Questions on a Minibinder for a PemK/MazF Family Toxin

Target: type II toxin-antitoxin system PemK/MazF family toxin, from Alphaproteobacteria.

Target sequence: MAIREHPTIGTVVTCNFQSGFVAPEMVGRRPVVVISPKMKGRPGLCTIVALSTTPPDPVRQYHCQIDIRPRLPDPWRSEGVWVKGDMINAVGFHRLDLIRLGKDPYGKRRYLYEPLSDYNLERLPTDMNRLGIPIRPRD

Starting binder sequence: DESVEFYEIVIENNARNLGSDKPLNESLVLIIALLMSFAKSREDKLKILELGLEIVQKYKRGKDDEEVFEELLKIYEEFINR

Predicted starting complex, target first:
């Protein structure tokens, strides 16, 4: 389902990286987390960080693994999902769609609206101090 | 340095497509502002601005990209004068 208003921080959506992105940038449709609030003067833009089931190589301090509940649907289903903090982008809403979770018992389509838990949000590499990265930048 | 590497990768990824697409150009300034809000020290904030200027200078190709550079330069000059 298309995104028409700025999602709440921590919302997990899909982002289309196919247009205007080329390898080694993130390409294809991937799950992402919304990491910025609605910003004055920036209508229709959203800042996101990419998720992946593939571990980064090498693992850096701006990477972390989170356990998303409920689990994302295939093909992103995993016991642990990697947050690739170096894959932060500002994107237009046109790239974003809600993640479909199937149907409820009445046959109505369900979507993932609930943002990540506070525990997971605090672990995102967008708050370097909370991930155990030093207060000062690394030399 | 992982912090410098992080700032550089994020800025580079958002700078490579600088051009006449105004939403994309505005996105780069937004990304730099976001990175500055993540940074805890004046040193890191200054480094982010310096990297932003360097990377934009590297990729700028036309008049709209000059506007991004000039906006960042104004932010930088205001920051160093605080």
């Amino acid at each position: 389902m298309a995104i028409r208003e700025h999602p709440t921080i921590g919302t997990v959506v899909t982002c289309n990286f196919q247009s205007g992105f080329v390898a080694p940038e993130m390409v294809g449709r991937r799950p992402v987390v919304v990491i910025s609030p609605k910003m004055k003067g920036r209508p229709g833009l959203c800042t996101i960080v990419a998720l992946s089931t593939t571990p980064p190589d090498p693992v850096r301090q701006y990477h972390c693994q989170i356990d998303i509940r409920p689990r994302l649907p295939d093909p992103w289903r995993s016991e642990g999902v990697w947050v690739k903090g170096d894959m932060i982008n500002a994107v237009g809403f046109h790239r974003l769609d809600l993640i479909r979770l199937g149907k409820d018992p009445y046959g109505k389509r369900r979507y993932l609206y609930e943002p990540l838990s506070d525990y997971n949000l605090e672990r995102l590499p967008t708050d370097m101090n909370r991930l155990g990265i030093p207060i000062r930048p690394r030399d | 340095d992982e912090s410098v590497e992080f700032y550089e990768i994020v800025i580079e990824n958002n700078a490579r497509n600088l051009g006449s697409d105004k939403p994309l150009n505005e996105s780069l300034v937004l990304i730099i502002a976001l990175l500055m809000s993540f940074a805890k020290s004046r040193e890191d904030k200054l480094k982010i601005l310096e990297l932003g200027l360097e990377i934009v200078q590297k990729y700028k190709r036309g008049k709209d990209d000059e506007e991004v550079f000039e906006e960042l330069l104004k932010i930088y000059e205001e920051f160093i004068n605080r």

Structures and binding outcomes here all come from a model's predictions about the interface; none has been measured.

1. Problem: The baseline is the starting binder. In a hypothetical where it acquires E26F and L34F, both on helix 2, which direction would binding move?

Solution: Downward, most likely; the double mutant is predicted to bind less well. In the baseline, binder L34 rests against target T47, while binder E26 only grazes target R42. Neither new phenylalanine settles into a reliable predicted position. A plausible reason is that two bulky rings are hard to fit here, but the pair does not show which mutation matters more. The baseline is unchanged.

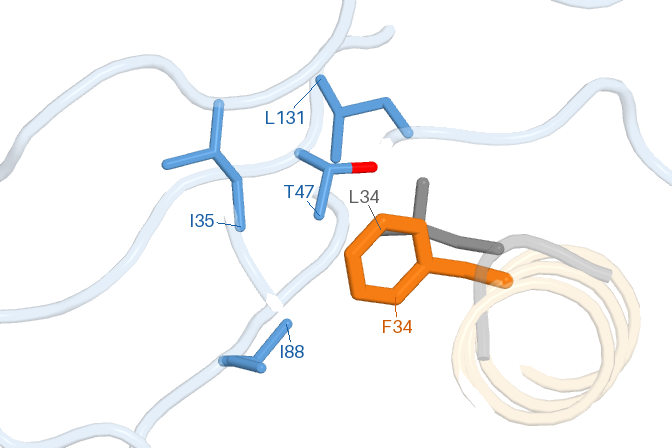
Close-up of L34F, with the old side chain in gray, the new one in orange and target residues I35, T47, I88 and L131 in blue. In every panel, a dashed line is a polar contact in that particular model; some don't hold up in repeat predictions, and the text doesn't count them.

2. Problem: Evaluate how I31R, a single mutation on helix 2, affects this binder compared with the baseline.

Solution: It probably underperforms the reference, with predicted binding clearly worse. Binder I31 sits against target N89 and A90, a modest greasy contact. The arginine that replaces it has no dependable predicted placement. The likely problem is that a long, charged side chain takes the place of a compact hydrophobic one beside A90. The baseline keeps I31.

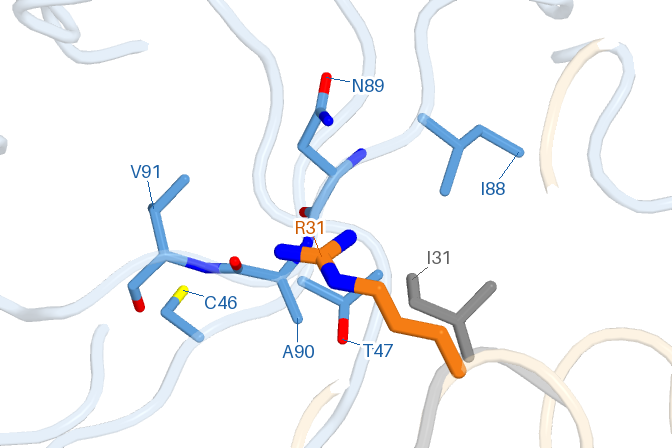
Close-up of I31R, laid onto the earlier design's pose, with target residues N89 and A90 among those drawn.

3. Problem: Is the combination of I31T and F38W, both on helix 2, an upgrade over the baseline for binding?

Solution: No, it's a sideways move; predicted binding is about the same. Binder I31 leaves its contacts with target N89 and A90, and T31 just brushes A90. Binder F38, which lies against target T126, becomes a tryptophan that reaches target I35, I88, M128 and L131. The whole pose shifts, and binder N17 gains a hydrogen bond to target E25. Perhaps the tryptophan's broad hydrophobic surface offsets the weaker contact at 31, but the two effects cannot be separated. The mutant is not carried forward.

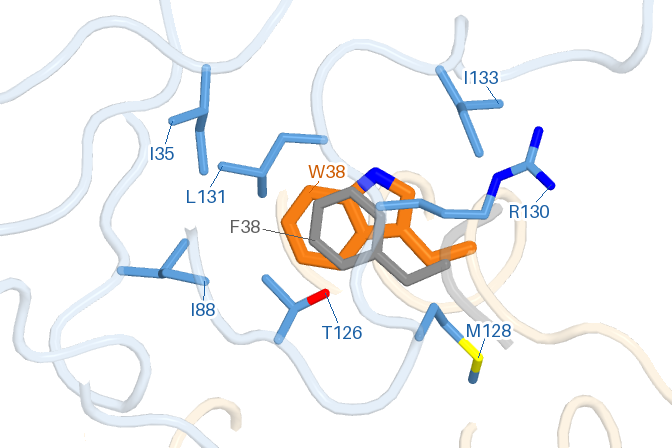
Close-up of F38W, with target residues I35, I88, T126, M128 and L131 among those drawn.

4. Problem: If you have time, could you check for me whether E26Y, on helix 2, gives the target a stronger partner than the baseline?

Solution: No, a weaker one, by a plain margin in the prediction. Binder E26 makes only slight contact with target R42, and Y26 finds no trustworthy position there. A large aromatic ring may simply suit this spot poorly. As a lone mutation, this shows that tyrosine at 26 is enough to lower predicted binding, although it does not divide the blame in the earlier E26F and L34F pair. The baseline stays as it is.

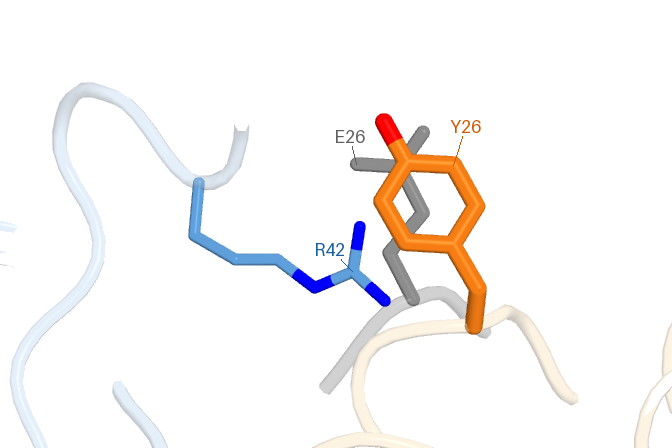
Close-up of E26Y, laid onto the earlier design's pose, with target residue R42.

5. Problem: Does combining N14I on helix 1 with F38Q on helix 2 improve binding, or is it a liability?

Solution: It's a liability, with predicted binding plainly worse. The side chain of binder N14 hydrogen-bonds to the backbone of target I88 and to target N89; isoleucine cannot make such bonds. Binder F38 rests against target T126, and glutamine replaces its ring with a polar chain. Neither replacement is placed reliably. Lost hydrogen bonding at 14 is a likely contributor, but the share owed to each mutation is unknown. The baseline retains N14 and F38.

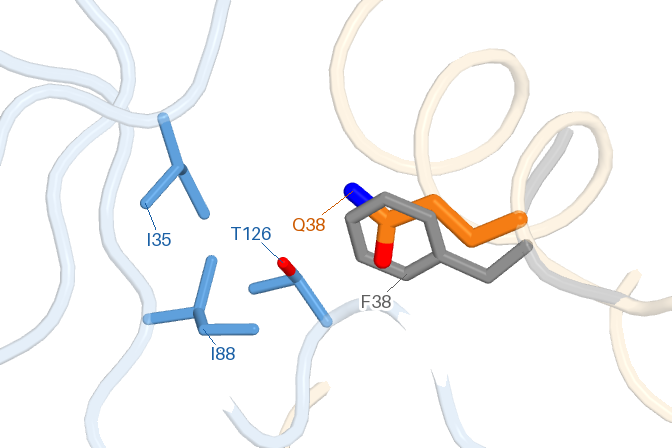
Close-up of F38Q, laid onto the earlier design's pose, with target residues I35, I88 and T126.

6. Problem: In a hypothetical where the baseline acquires V4D on helix 1 and D44R on helix 3, which direction would binding move?

Solution: Downward, most likely; the predicted loss is plain. Yet neither binder V4 nor binder D44 has a lasting contact with the target beforehand, and neither D4 nor R44 has a dependable position afterward. The contacts therefore do not explain the result, and the two mutations cannot be told apart. The baseline is unchanged.

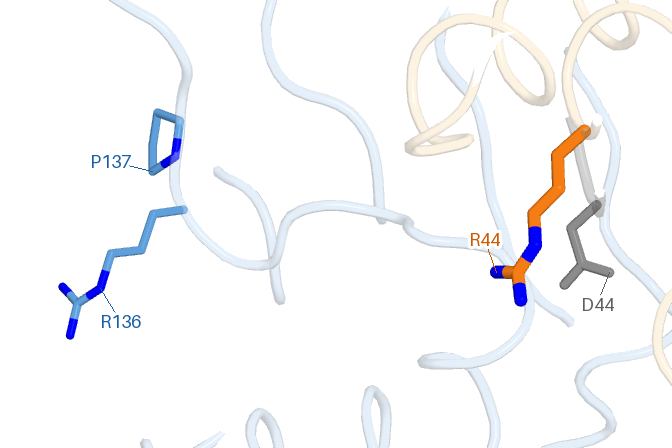
Close-up of D44R, with target residues R136 and P137.

7. Problem: Evaluate how K40F, in the loop after helix 2, affects this binder compared with the baseline.

Solution: It probably underperforms the reference, again by a plain predicted margin. Binder K40 has no consistent target contact to lose, and F40 does not gain one that can be trusted. Replacing a charged loop residue with a greasy ring brings no visible benefit, but the contacts offer no clear reason for the decline. K40 stays in the baseline.

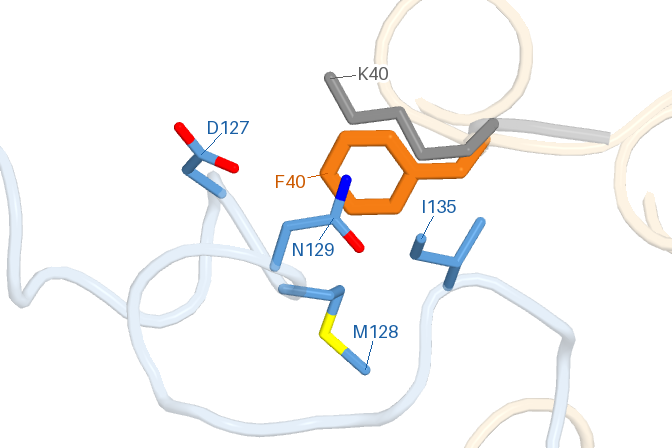
Close-up of K40F, laid onto the earlier design's pose, with target residues D127, M128, N129 and I135.

8. Problem: Is the combination of E5K on helix 1 and S27V on helix 2 an upgrade over the baseline for binding?

Solution: No, it's a downgrade, and a plain one in the prediction. Binder E5 forms a salt bridge with target R60 and a hydrogen bond to target Y62. Lysine reverses the charge, so like charges would probably repel near R60. Binder S27 sits against target A90, and its valine replacement, like K5, has no well-supported position. The pair leaves the effect of S27V alone unresolved. Both original residues remain.

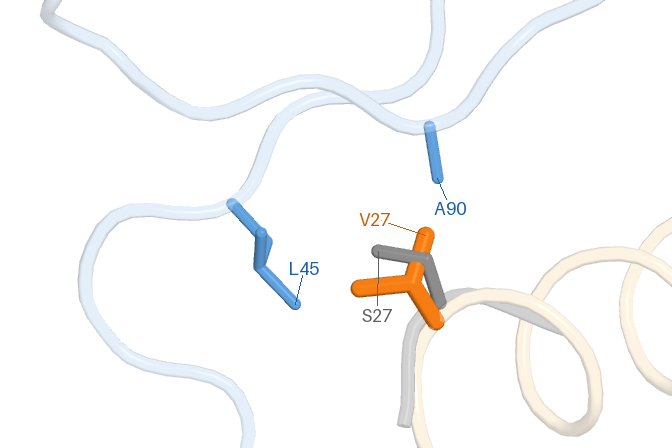
Close-up of S27V, laid onto the earlier design's pose, with target residues L45 and A90.

9. Problem: If you have time, could you check for me whether L24E, on helix 2, gives the target a stronger partner than the baseline?

Solution: Yes, a stronger partner, by a plain predicted margin. Binder L24 has no lasting target contact. E24 lies against target V91 and R95, forms a salt bridge with R95, and hydrogen-bonds through its side chain to the backbone of G92. Opposite charges meeting at R95 probably help. The pose also shifts: binder N14 gains a hydrogen bond to the backbone of target A90 and binder E26 a salt bridge with target R42, while binder R16 loses its salt bridge with target E25. The mutant becomes the baseline, carrying L24E.

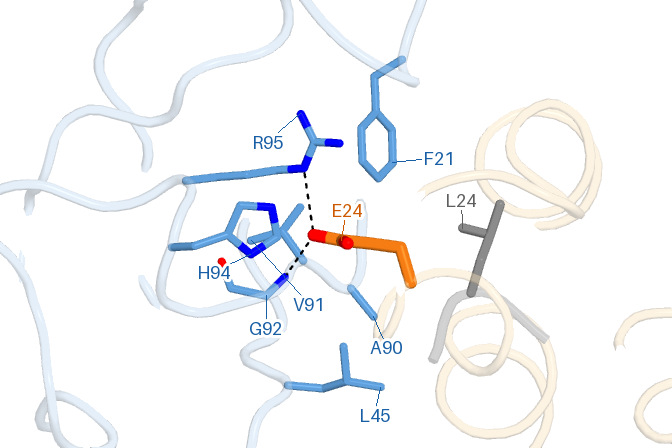
Close-up of L24E, with target residues V91, G92 and R95 among those drawn.

10. Problem: Does combining Y7F and N14H, both on helix 1, improve binding, or is it a liability?

Solution: It's a liability, and a large one in the prediction. Binder N14 now hydrogen-bonds through its side chain to the backbone of target I88 and A90, whereas H14 has no reliable placement. Binder Y7 has no steady target contact, and F7 gains none that can be relied on. Losing asparagine's well-matched polar contacts may be part of the reason, though Y7F cannot be ruled out. The L24E baseline continues.

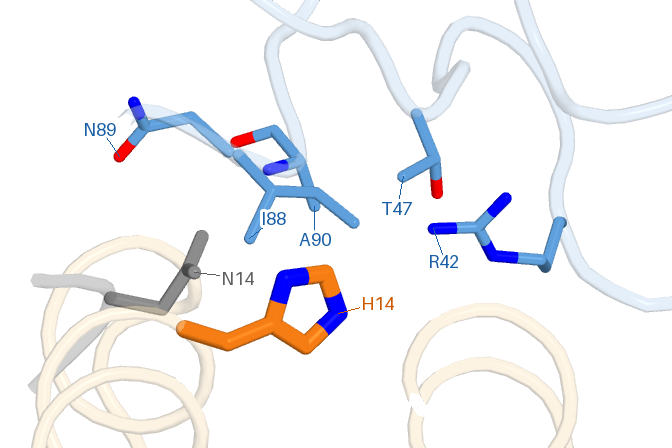
Close-up of N14H, with target residues I88, N89 and A90 among those drawn.

11. Problem: In a hypothetical where the baseline acquires F6W on helix 1 and A33E on helix 2, which direction would binding move?

Solution: Upward, most likely, and by a large predicted margin. Binder F6 lies against target Y62, G85, D86 and I88. W6 keeps Y62 and I88, gives up G85 and D86, and reaches D127, M128 and L131. Binder A33 has no lasting contact, but E33 forms a salt bridge with target R42. Wider aromatic contact and a new charge pair plausibly both help, in unknown proportion. As the pose shifts, binder P23 meets target G44, E24 meets G92 and F38 meets I133; binder E2 and E5 lose contacts with target R60, and V10 loses D86. The new baseline carries L24E, F6W and A33E.

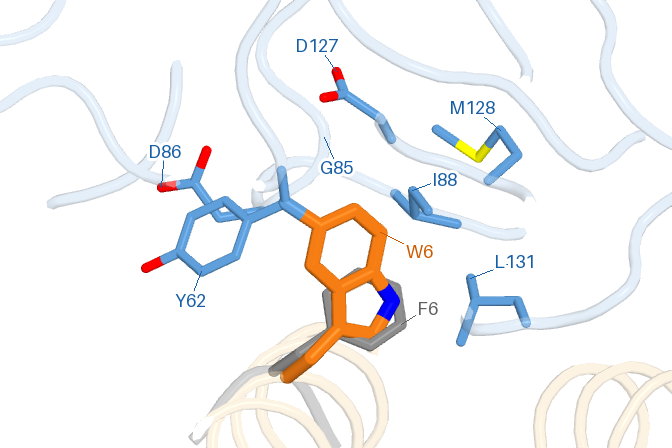
Close-up of F6W, with target residues Y62, I88, D127, M128 and L131 among those drawn.

12. Problem: Evaluate how S3A on helix 1 together with N25D on helix 2 affects this binder compared with the baseline.

Solution: It probably underperforms the reference, with a large predicted loss. Binder S3 and N25 have no lasting target contacts; A3 merely grazes target L131, and D25 still has none. Elsewhere, binder P23 trades target G44 and L45 for H94, and binder S27 loses its hydrogen bond to the backbone of A90. Binder N14 gains a hydrogen bond to target N89, and L30 a contact with A90. These mixed changes do not clearly account for so large a drop. The baseline is unchanged.

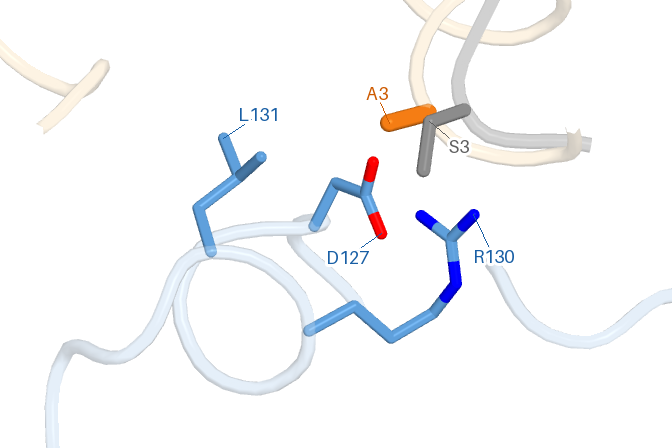
Close-up of S3A, with target residues D127, R130 and L131.

13. Problem: Is the combination of E26R and L34V, both on helix 2, an upgrade over the baseline for binding?

Solution: Yes, it's an upgrade, by a plain predicted margin. Binder E26 gives up a salt bridge with target R42, and R26 only skims target L45. Binder L34 touches target S36 and T47; the smaller V34 keeps both and adds M39. Binder L30 also gains contact with target A90. The closer hydrophobic contact around V34 may outweigh the lost salt bridge, but the mutations are not tested separately. The new baseline carries E26R and L34V as well as L24E, F6W and A33E.

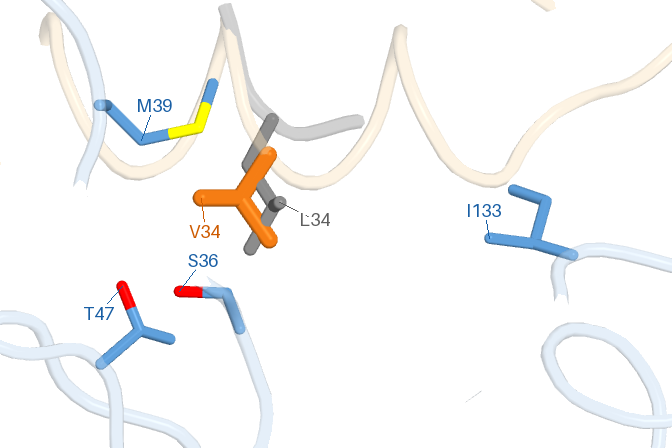
Close-up of L34V, with target residues S36, M39, T47 and I133.

14. Problem: If you have time, could you check for me whether E71K, on helix 4, gives the target a stronger partner than the baseline?

Solution: No, a weaker one, with a large predicted loss. Binder E71 forms a salt bridge with target R42; K71 has no lasting contact. Putting a positive charge near a positive arginine is the likely fault. Other contacts move too: binder N14 exchanges its bond to the backbone of A90 for one to N89, P23 loses G44 and E24 loses V91, while the backbone of binder E2 gains a hydrogen bond to target Q61. The baseline keeps E71.

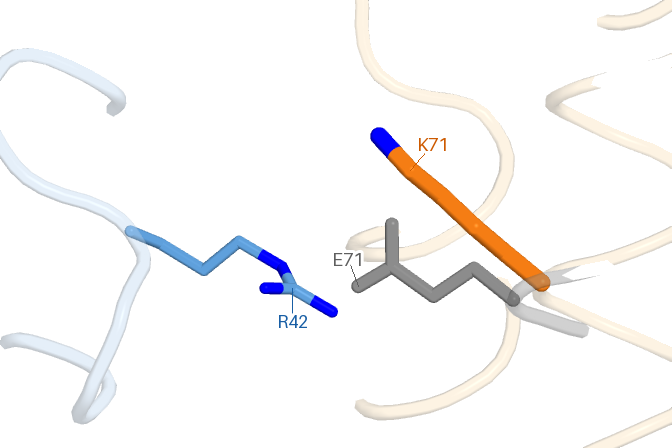
Close-up of E71K, with target residue R42.

15. Problem: Does S3A, on helix 1 and this time alone, improve binding, or is it a liability?

Solution: It's a liability, again a large one in the prediction. Binder S3 has no steady target contact, and A3 barely reaches target R130. The visible losses are elsewhere: binder P23 leaves target G44 and L45, and binder E24 leaves G92. Why so small a mutation should have this effect is not clear from the contacts. It does show that S3A alone is predicted to be harmful in this baseline, which stays unchanged.

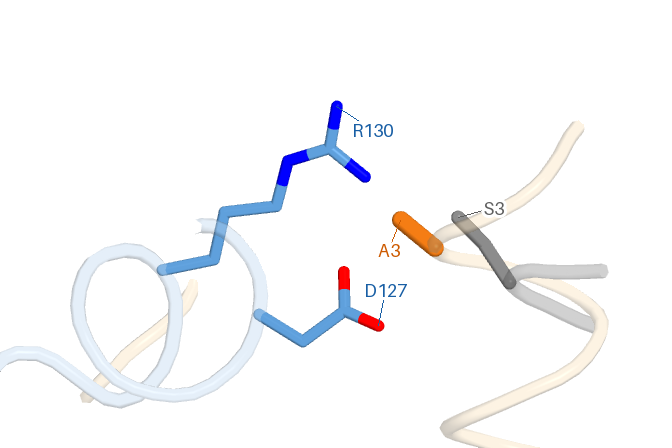
Close-up of S3A, with target residues D127 and R130.

16. Problem: In a hypothetical where the baseline acquires F38M on helix 2 and K40D in the following loop, which direction would binding move?

Solution: Downward, most likely, and by a large predicted margin. Binder F38 lies against target I35, S36 and I133, whereas M38 touches only L131. Binder K40 lightly meets target G132, and D40 loses that contact. Binder V34 also loses M39. The loss of the ring's broader contact is a likely contributor, but K40D may contribute too. The baseline is not replaced.

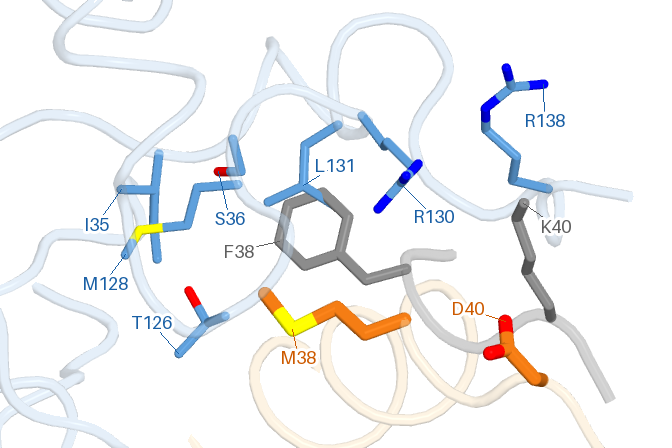
Close-up of F38M and K40D, with target residues I35, S36 and L131 among those drawn.

The overall best design is therefore the baseline with F6W, L24E, E26R, A33E and L34V, predicted to bind far better than the starting binder.

Final binder sequence: DESVEWYEIVIENNARNLGSDKPENRSLVLIIEVLMSFAKSREDKLKILELGLEIVQKYKRGKDDEEVFEELLKIYEEFINR

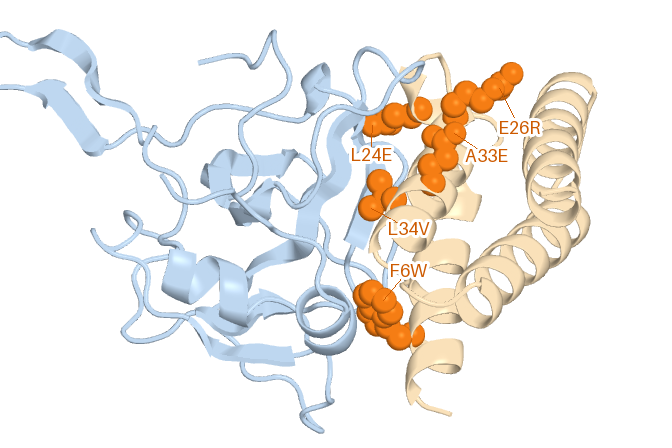
The whole final complex, with the target in pale blue, the binder in pale orange and the side chains that differ from the start as orange spheres.

What this target wants from a binder, as far as the predictions go, is acidic side chains facing its arginines. Binder E24 pairs with target R95, E33 and E71 pair with R42, and E5 pairs with R60. Lysine at 71 is predicted to be costly; lysine at 5 also appears unfavorable, though it was tried only alongside S27V.

The predictions also favor hydrophobic contact between these charged points. Tryptophan at 6 spans target Y62 and I88, L30 and V34 cover the patch around M39 and T47, and an aromatic residue at 38 looks preferable to glutamine or methionine, though each change at 38 came with another mutation. Arginine at 31 is best avoided. At 26, tyrosine is unfavorable and phenylalanine looks so too, while arginine is acceptable alongside V34.

Polar precision matters at N14, whose side chain bonds to the backbone of target I88 and A90; both replacements tried there accompany predicted losses, though never alone. Finally, a residue without a target contact is not automatically free to change: S3 is best kept, and K40F is predicted to hurt, even though the contacts do not say why.